# Nanobody mutants against a bacterial fumarylacetoacetase-like protein

The target is a bacterial fumarylacetoacetase-like C-terminal domain-containing protein.

Target sequence: MAQWIRFDYQEKTAIGTLTGDAVSEYKGRLFDNPQPTGRSMPLADVQLKAPLVPHSIFALWNNFHERAQKEGQTLPNVPLYFMKPLTSVIGPGQTIYRPRGHHGRVIFEAELGIVVGSICREVSEEEAGKYIFGYTCVNDVTAIEFLFEDKAFQQWTRCKGFDTFTPLGPWITTEIDPDGLQIMALQGDEVRQDYPVSDMIFSPMKIVSLMSHYHTLSPGDLICCGTSVGARTMKPGTRIDIVIPGIGTLSNPFEDFPE

Starting nanobody, numbered sequentially along the chain: QVQLQESGGGLVQAGGSLRLSCAASGNTSSIIFSGWYRQAPGKERELVAGIDDDGNTYYADSVKGRFTISRDNAKNTVYLQMNSLKPEDTAVYYCAVQKYYYSPNPDDYAYWGQGTQVTVSS

Here is the predicted structure of the unmutated complex.
């Protein structure tokens, strides 16, 4: 098990691994056998960034039995997904902003992120794990009024794709079994979401397998596995925490867009 | 199902006030958001003011400081107090409520009232 980070140190961006409070610097491309440089520094001296610059971002909708039953959704026969723009990505501690001029609700959605590590096309569910680099926390931030603004074509990507709407991190954890994970969202002391990966309609391995039959998955693709019950509005001046024990805690403040 | 009835619209002089009411009936439990929307001729429907189940309020910039949304849970009614009205506030005002952030049927995404006309004369 390793925790892979992207970080700024002395005005340079690097990749590395985190062990306790120690950062070990690596060079090379994350998915192409990066090599240690021999340099180490305290975590307190670095600024963590989003641990990945994604190749593409895919996000599932309606992937949890509990939410489907509560909201009366038909269980899908295939993964239902949309894309989020790459420009929506922010890392740990960066601010989520209500979009300029938007006066409606902005909600958080705690999600497990799958990071694809190698070219993956038409693979079986049993082989899918070989193509997964690791897992991370994602907040699938949503400006919900845009979704139902036009009944003729729901704007999934638009409502979820504003700048800052894909917080991701705090790192990528490798060599874990996702089936035992619990996904949580906290607003201060309040637990808003708390649901198991085992409630997924399509498990992480099944998602990768099925999607690899539609199109090629590439190293650095991020697949957000969907969210379950308990998502709600974020209040300006507060923090949202996405917590997955075994991975980590992703924290981001939420604010109105500055004028 | 939820049924909504708007009232309180009418004709008013610029600088005047109106109070809109939206009474909900039917299965009103578990409403997570109530909002007032408006549509002027030739324009798209826009959110004017909203209130969520935590009591947070939301206002369009054009009405902030002039309009106030409030809720009376005992009466299942949402109000929009509109002060310092301007001719550009002229529109049909609709109330809407939601029980979930997502709906299985796009036509049931929110429950809508029939609308009430507000006309502000100069």
């Amino acid at each position: 098990m390793a925790q892979w980070i992207r970080f700024d140190y002395q005005e340079k961006t690097a990749i590395g691994t985190l062990t306790g409070d120690a950062v070990s610097e690596y060079k090379g491309r994350l998915f192409d056998n990066p090599q240690p440089t021999g340099r180490s520094m305290p975590l307190a001296d670095v600024q963590l960034k989003a641990p990945l610059v994604p190749h593409s971002i895919f996000a599932l909708w309606n992937n949890f039995h509990e939410r489907a039953q509560k909201e009366g959704q038909t269980l899908p026969n295939v993964p239902l997904y949309f894309m989020k723009p790459l420009t929506s990505v922010i890392g740990p501690g960066q601010t989520i902003y209500r979009p300029r001029g938007h006066h409606g609700r902005v909600i958080f959605e705690a999600e497990l992120g799958i990071v694809v590590g190698s070219i993956c096309r038409e693979v079986s569910e049993e082989e899918a794990g070989k193509y997964i680099f690791g897992y991370t926390c994602v907040n699938d931030v949503t400006a919900i009024e845009f979704l139902f603004e036009d009944k003729a074509f729901q704007q999934w990507t638009r409502c979820k794709g504003f700048d800052t709407f894909t917080p991701l991190g705090p790192w990528i954890t490798t060599e874990i079994d996702p089936d035992g994970l619990q996904i949580m969202a906290l607003q201060g002391d309040e637990v808003r979401q708390d649901y198991p990966v085992s409630d997924m309609i399509f498990s992480p391995m099944k998602i990768v397998s099925l999607m690899s039959h539609y199109h090629t998955l590439s190293p650095g693709d991020l697949i957000c596995c969907g969210t379950s019950v308990g998502a709600r509005t974020m209040k300006p001046g507060t923090r949202i925490d996405i917590v997955i024990p075994g991975i980590g805690t992703l924290s981001n403040p939420f604010e109105d867009f500055p004028e | 199902q939820v049924q909504l009835q708007e009232s309180g619209g009418g004709l008013v002089q610029a600088g005047g006030s109106l109070r809109l009411s939206c009474a909900a009936s039917g299965n009103t439990s578990s409403i997570i958001f109530s909002g007032w929307y408006r549509q002027a001729p030739g324009k798209e429907r826009e959110l004017v003011a909203g209130i969520d189940d935590d009591g947070n309020t939301y206002y369009a910039d054009s009405v902030k400081g002039r309009f106030t949304i409030s809720r009376d849970n005992a009466k299942n009614t949402v109000y929009l107090q509109m002060n310092s009205l301007k001719p550009e506030d002229t529109a049909v005002y609709y109330c809407a409520v939601q029980k979930y952030y997502y709906s299985p049927n796009p036509d049931d995404y929110a429950y809508w009232g029939q609308g009430t006309q507000v006309t502000v004369s100069s």

All structures and binding outcomes here are computer predictions, not measurements.

1. If the reference (the best design so far, here the starting nanobody) acquires Y102H+D107G, which way does predicted binding move? Downward. In the binder's CDR3, Y102 lies against target W61, R67, E109, I144, L147 and W156 and hydrogen-bonds to E109 and K160. Histidine keeps only R67, while D107G removes a faint contact with target K151. Binder P104 and P106 pick up target W61 and Q154, and binder Y101 loses I144. The lost tyrosine contacts are the likelier cause, though the swaps come together.

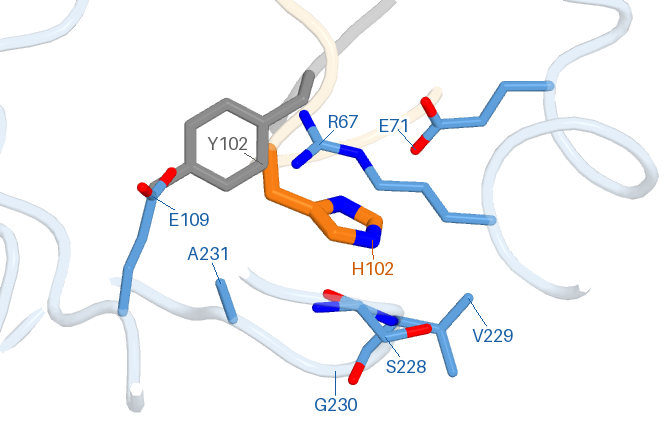
Y102H near target R67, E71 and E109, with the old binder overlaid on the new pose, the old side chain gray, the new one orange and target residues blue. Only one of the repeated predictions is pictured each time, with dashes for its possible hydrogen bonds; the text follows the consensus of the predictions, so the two can differ.

2. True or false: with Y59N+Y100S, the binder is predicted to bind less well than the reference. True. Binder position 59, in CDR2, only grazes target H103 as either residue. In CDR3, Y100 rests against target E71, which the much shorter serine hardly reaches. Losing that bulk may matter, but this mutant cannot separate the two swaps.

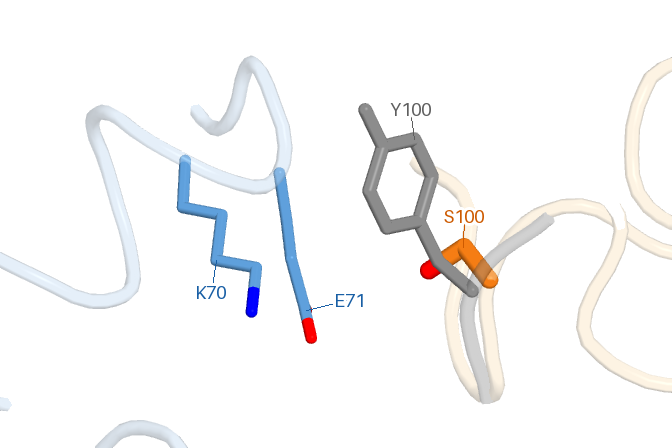
Y100S beside target K70 and E71.

3. In predicted binding, is Y59T+P104D an improvement or a regression over the reference? Neither; it performs about on par. Threonine at binder position 59 brushes target H103 just as tyrosine does. In CDR3, P104 sits against target Q73, whereas aspartate only skims Q73 and T74. Neither original side chain appears essential, and the reference stays as it is.

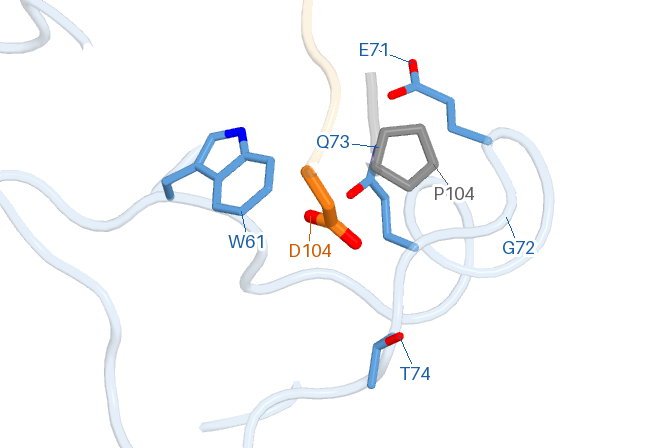
P104D with target W61, E71, Q73 and T74.

4. Does Y100M leave the binder's predicted affinity intact? Yes, it is essentially intact. Methionine makes only a glancing contact with target E71, where the tyrosine ring rests firmly. Close packing on E71 therefore seems dispensable, and its loss alone is a poor explanation for mutant 2. With no gain, the swap is not kept.

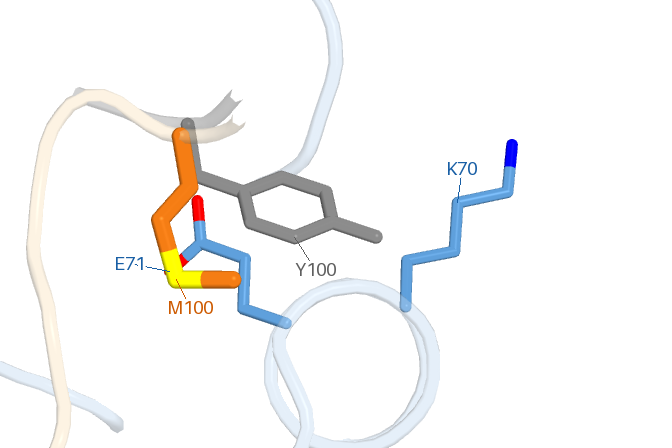
Y100M beside target K70 and E71.

5. Would F33W+P106L help or hurt the modelled interaction with the target? Neither, really. In CDR1, tryptophan leans on target R105 as phenylalanine does. In CDR3, leucine turns proline's light touch on target K151 and Q154 into real packing, while the binder's framework D61 loses its hydrogen bond to target H103. These changes may offset each other or simply matter little, and neither swap is carried forward.

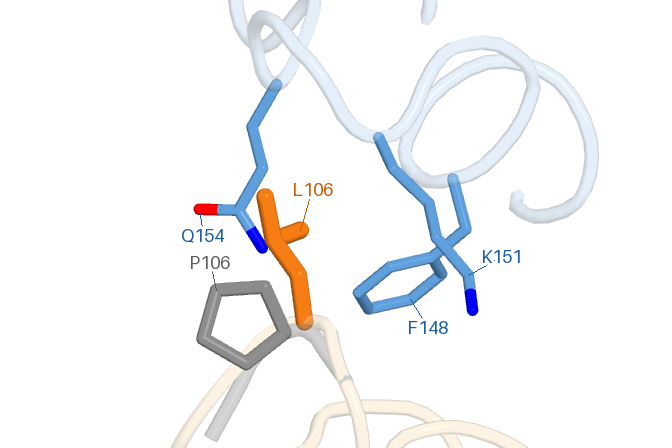
P106L with target F148, K151 and Q154.

6. Would D54Y hurt the binder's predicted grip on the target? Yes, it would weaken it. D54, in the binder's CDR2, forms a salt bridge with target R232. Tyrosine hydrogen-bonds to R232 and lies against both it and target R192, but carries no charge. Between two arginines, a negative charge appears to be worth more than the added surface.

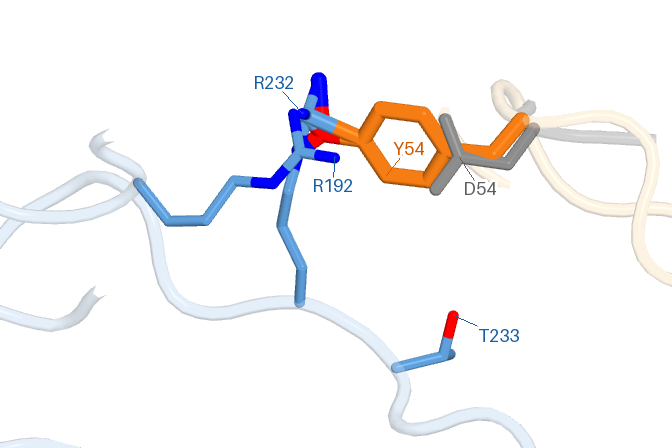
D54Y with target R192, R232 and T233.

7. Suppose the reference acquires Y59R+Y102W: which way does predicted binding go? Steeply downward. The model finds no reliable placement for this mutant, so its contacts cannot be read. Tryptophan may be too bulky for the pocket that holds binder Y102, and it lacks the hydroxyl suited to target E109 and K160. The arginine at binder position 59, formerly a marginal contact with target H103, could also contribute.

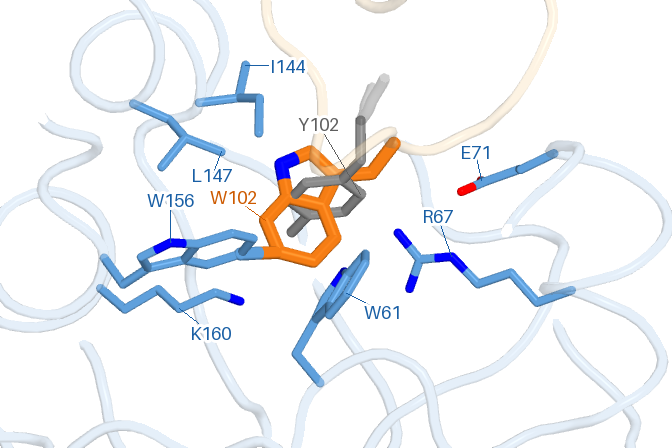
Y102W with target W61, R67, I144, L147, W156 and K160.

8. True or false: with Y102I, the binder is expected to bind less well than the reference. True, and by a wide margin. Again there is no trustworthy bound arrangement, and this time a single swap is responsible. Isoleucine is hydrophobic, but it is short, branched and unable to hydrogen-bond through its side chain. It probably cannot both fill the space beside target W61, I144, L147 and W156 and satisfy E109 and K160.

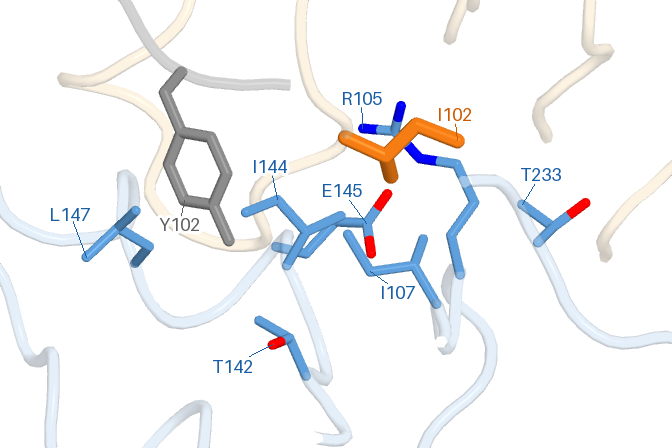
Y102I overlaid on the earlier design's pose, near target I107, T142, I144, E145 and L147.

9. Is Y102F a predicted improvement or a regression relative to the reference? A large regression. Phenylalanine keeps the ring and removes only the hydroxyl, yet the model can no longer place the binder with confidence. This suggests that the hydrogen bonds to target E109 and K160 are central. Together with the histidine, tryptophan and isoleucine mutants, it points to a pocket that needs a polar tip at just the reach of tyrosine.

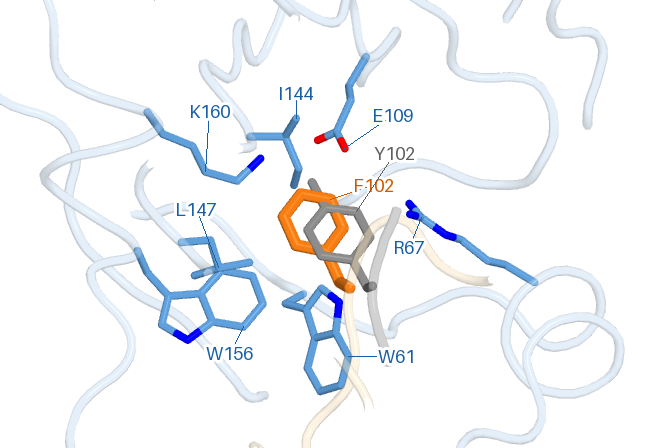
Y102F with target W61, R67, E109, W156 and K160.

10. Does computed affinity survive P104G? Yes, it stays about level. Glycine gives up proline's packing against target Q73, leaving a faint contact, and should make CDR3 more flexible. As with aspartate in mutant 3, there is no clear cost, so proline seems to contribute little here. The reference is still the starting nanobody.

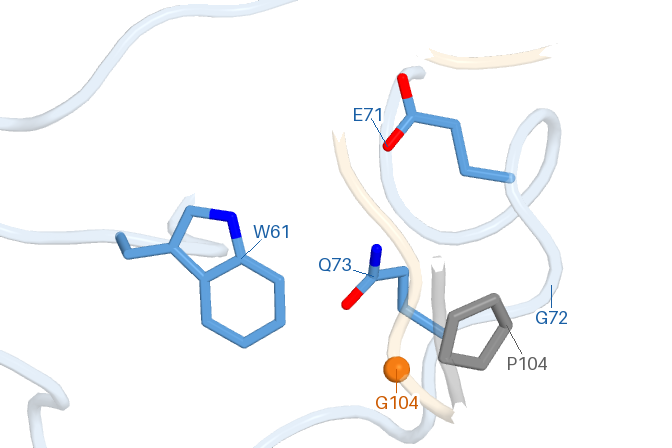
P104G with target W61, E71, G72 and Q73.

11. Would S103A+P104W help or hurt predicted binding? It would help. Binder position 103 trades a slight contact with target Q73 for an equally slight one with W61. At binder position 104, where proline meets only Q73, tryptophan spreads across target W61, Q73, T74 and L80. A broad ring suits this partly hydrophobic patch and plausibly drives the gain, although neither swap is tested alone. Both are kept in the new reference.

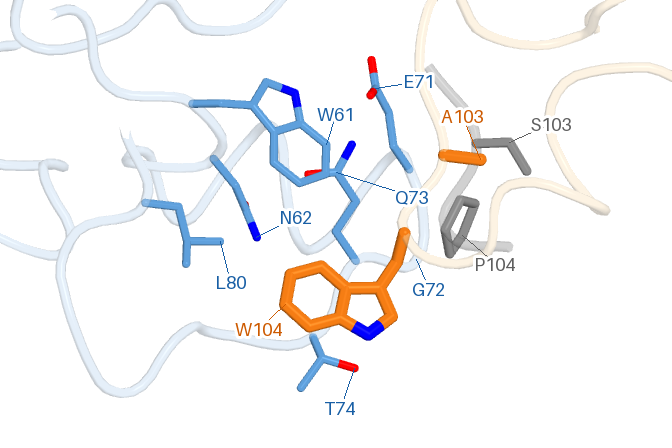
S103A+P104W with target W61, N62, Q73, T74 and L80.

12. Would Y100R+Y109I loosen the binder's modelled hold on the target? Yes, it would weaken binding. In the reference, these CDR3 tyrosines each hydrogen-bond to the target's backbone, Y100 at K70 and Y109 at F148, and rest on E71 and F148 respectively. Arginine scarcely meets E71 despite their opposite charges, and isoleucine keeps only the F148 packing. The backbones of binder A103 and W104 gain hydrogen bonds to target Q154, but W104 loses T74. The lost tyrosine bonds may explain the drop, though neither swap can be singled out.

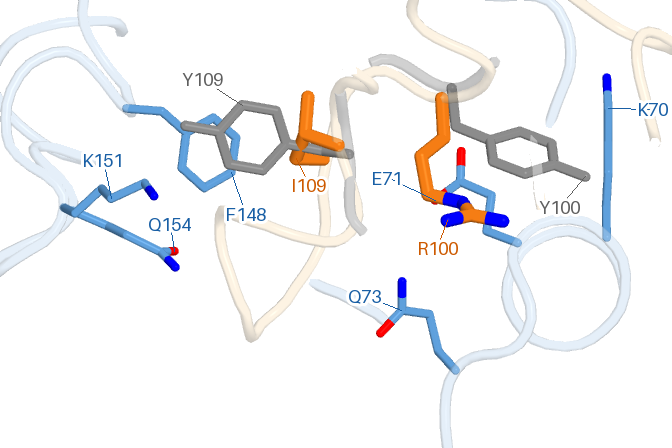
Y100R+Y109I with target K70, E71, F148, K151 and Q154.

13. If the reference takes on D53Q, in which direction does predicted binding move? Upward. In CDR2, D53 forms a salt bridge with target R232, whereas the neutral glutamine lies against that arginine instead. Binder Y100 also gains packing on target K70. Since binder D54 still pairs with R232, a second negative charge may be unnecessary, though the contacts do not fully explain the gain. This mutant becomes the reference.

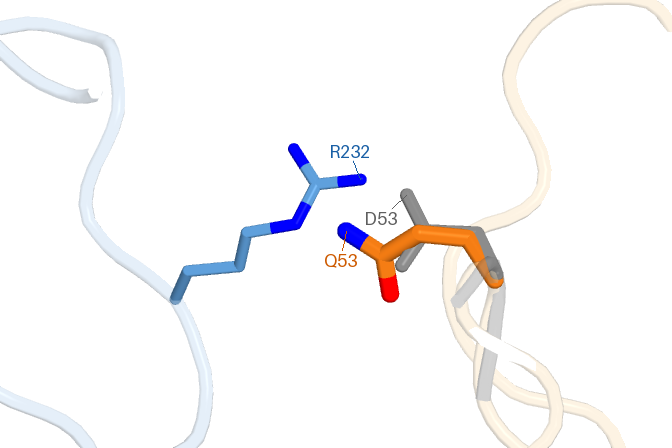
D53Q beside target R232.

14. True or false: with Y59F, predicted binding falls below that of the reference. False; it is about as good. With or without its hydroxyl, binder residue 59 only brushes target H103, so it seems peripheral. Binder Y100 loses its packing on target K70 at no evident cost. The swap is not adopted.

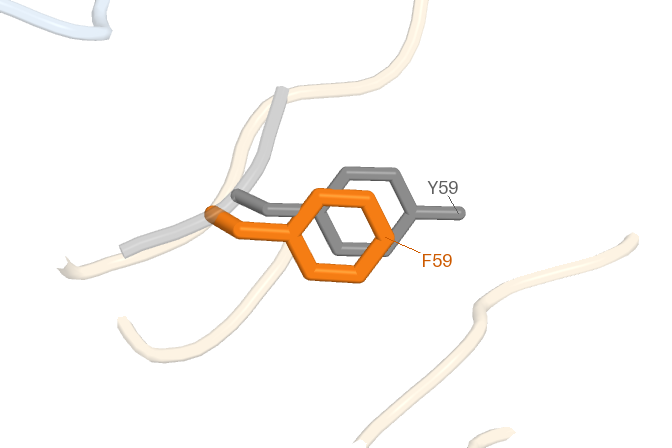
Y59F, with no target residue close enough to be drawn.

15. In modelled binding, is F33Y an improvement or a regression over the reference? A regression. Both rings rest against target R105 from CDR1. Binder Y100 loses its packing on target K70, but it does so harmlessly in mutant 14, so the contacts do not account for the drop. The added hydroxyl may be poorly accommodated here, and F33 stays.

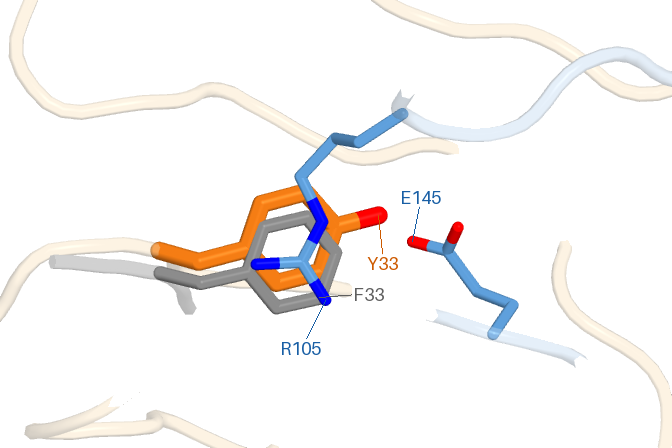
F33Y with target R105 and E145.

The best design overall is mutant 13, which carries D53Q+S103A+P104W. It is predicted to bind far better than the starting nanobody, although the model is only moderately sure of its interface.

Final sequence: QVQLQESGGGLVQAGGSLRLSCAASGNTSSIIFSGWYRQAPGKERELVAGIDQDGNTYYADSVKGRFTISRDNAKNTVYLQMNSLKPEDTAVYYCAVQKYYYAWNPDDYAYWGQGTQVTVSS

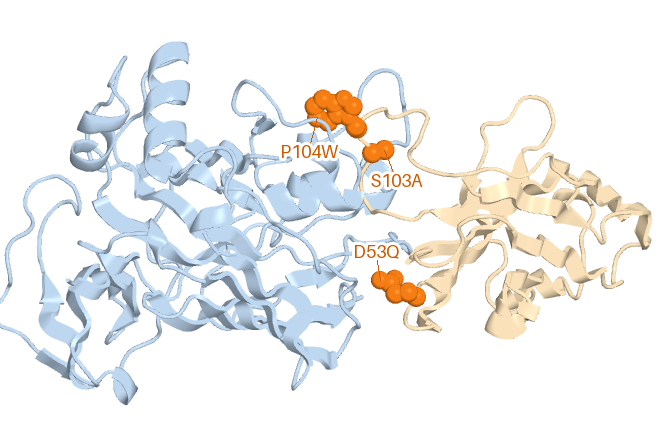
The whole final complex, with the target pale blue, the binder pale orange and the side chains that differ from the start as orange spheres.

Above all, the predictions favor tyrosine at binder position 102, with its ring among target W61, I144, L147 and W156 and its hydroxyl available to E109 and K160. Every replacement tried fares worse, even phenylalanine. Nearby, they favor tryptophan at 104, tested together with alanine at 103, covering target W61, Q73, T74 and L80. At target R232, they favor a negative charge at binder position 54 and a neutral glutamine at 53.

Binder F33 is best left against target R105, where tryptophan is tolerated alongside P106L but tyrosine is not favored. Y100 and Y109 are worth keeping for their contacts around target E71 and F148, though methionine can stand in at 100 in the starting design. Binder D52, Y58, D61, Q98 and Y101 also contact the target but are never varied, while position 59 offers little to gain. The predictions argue against altering Y102, trading the charge of D54 for bulk, or adding a hydroxyl to F33.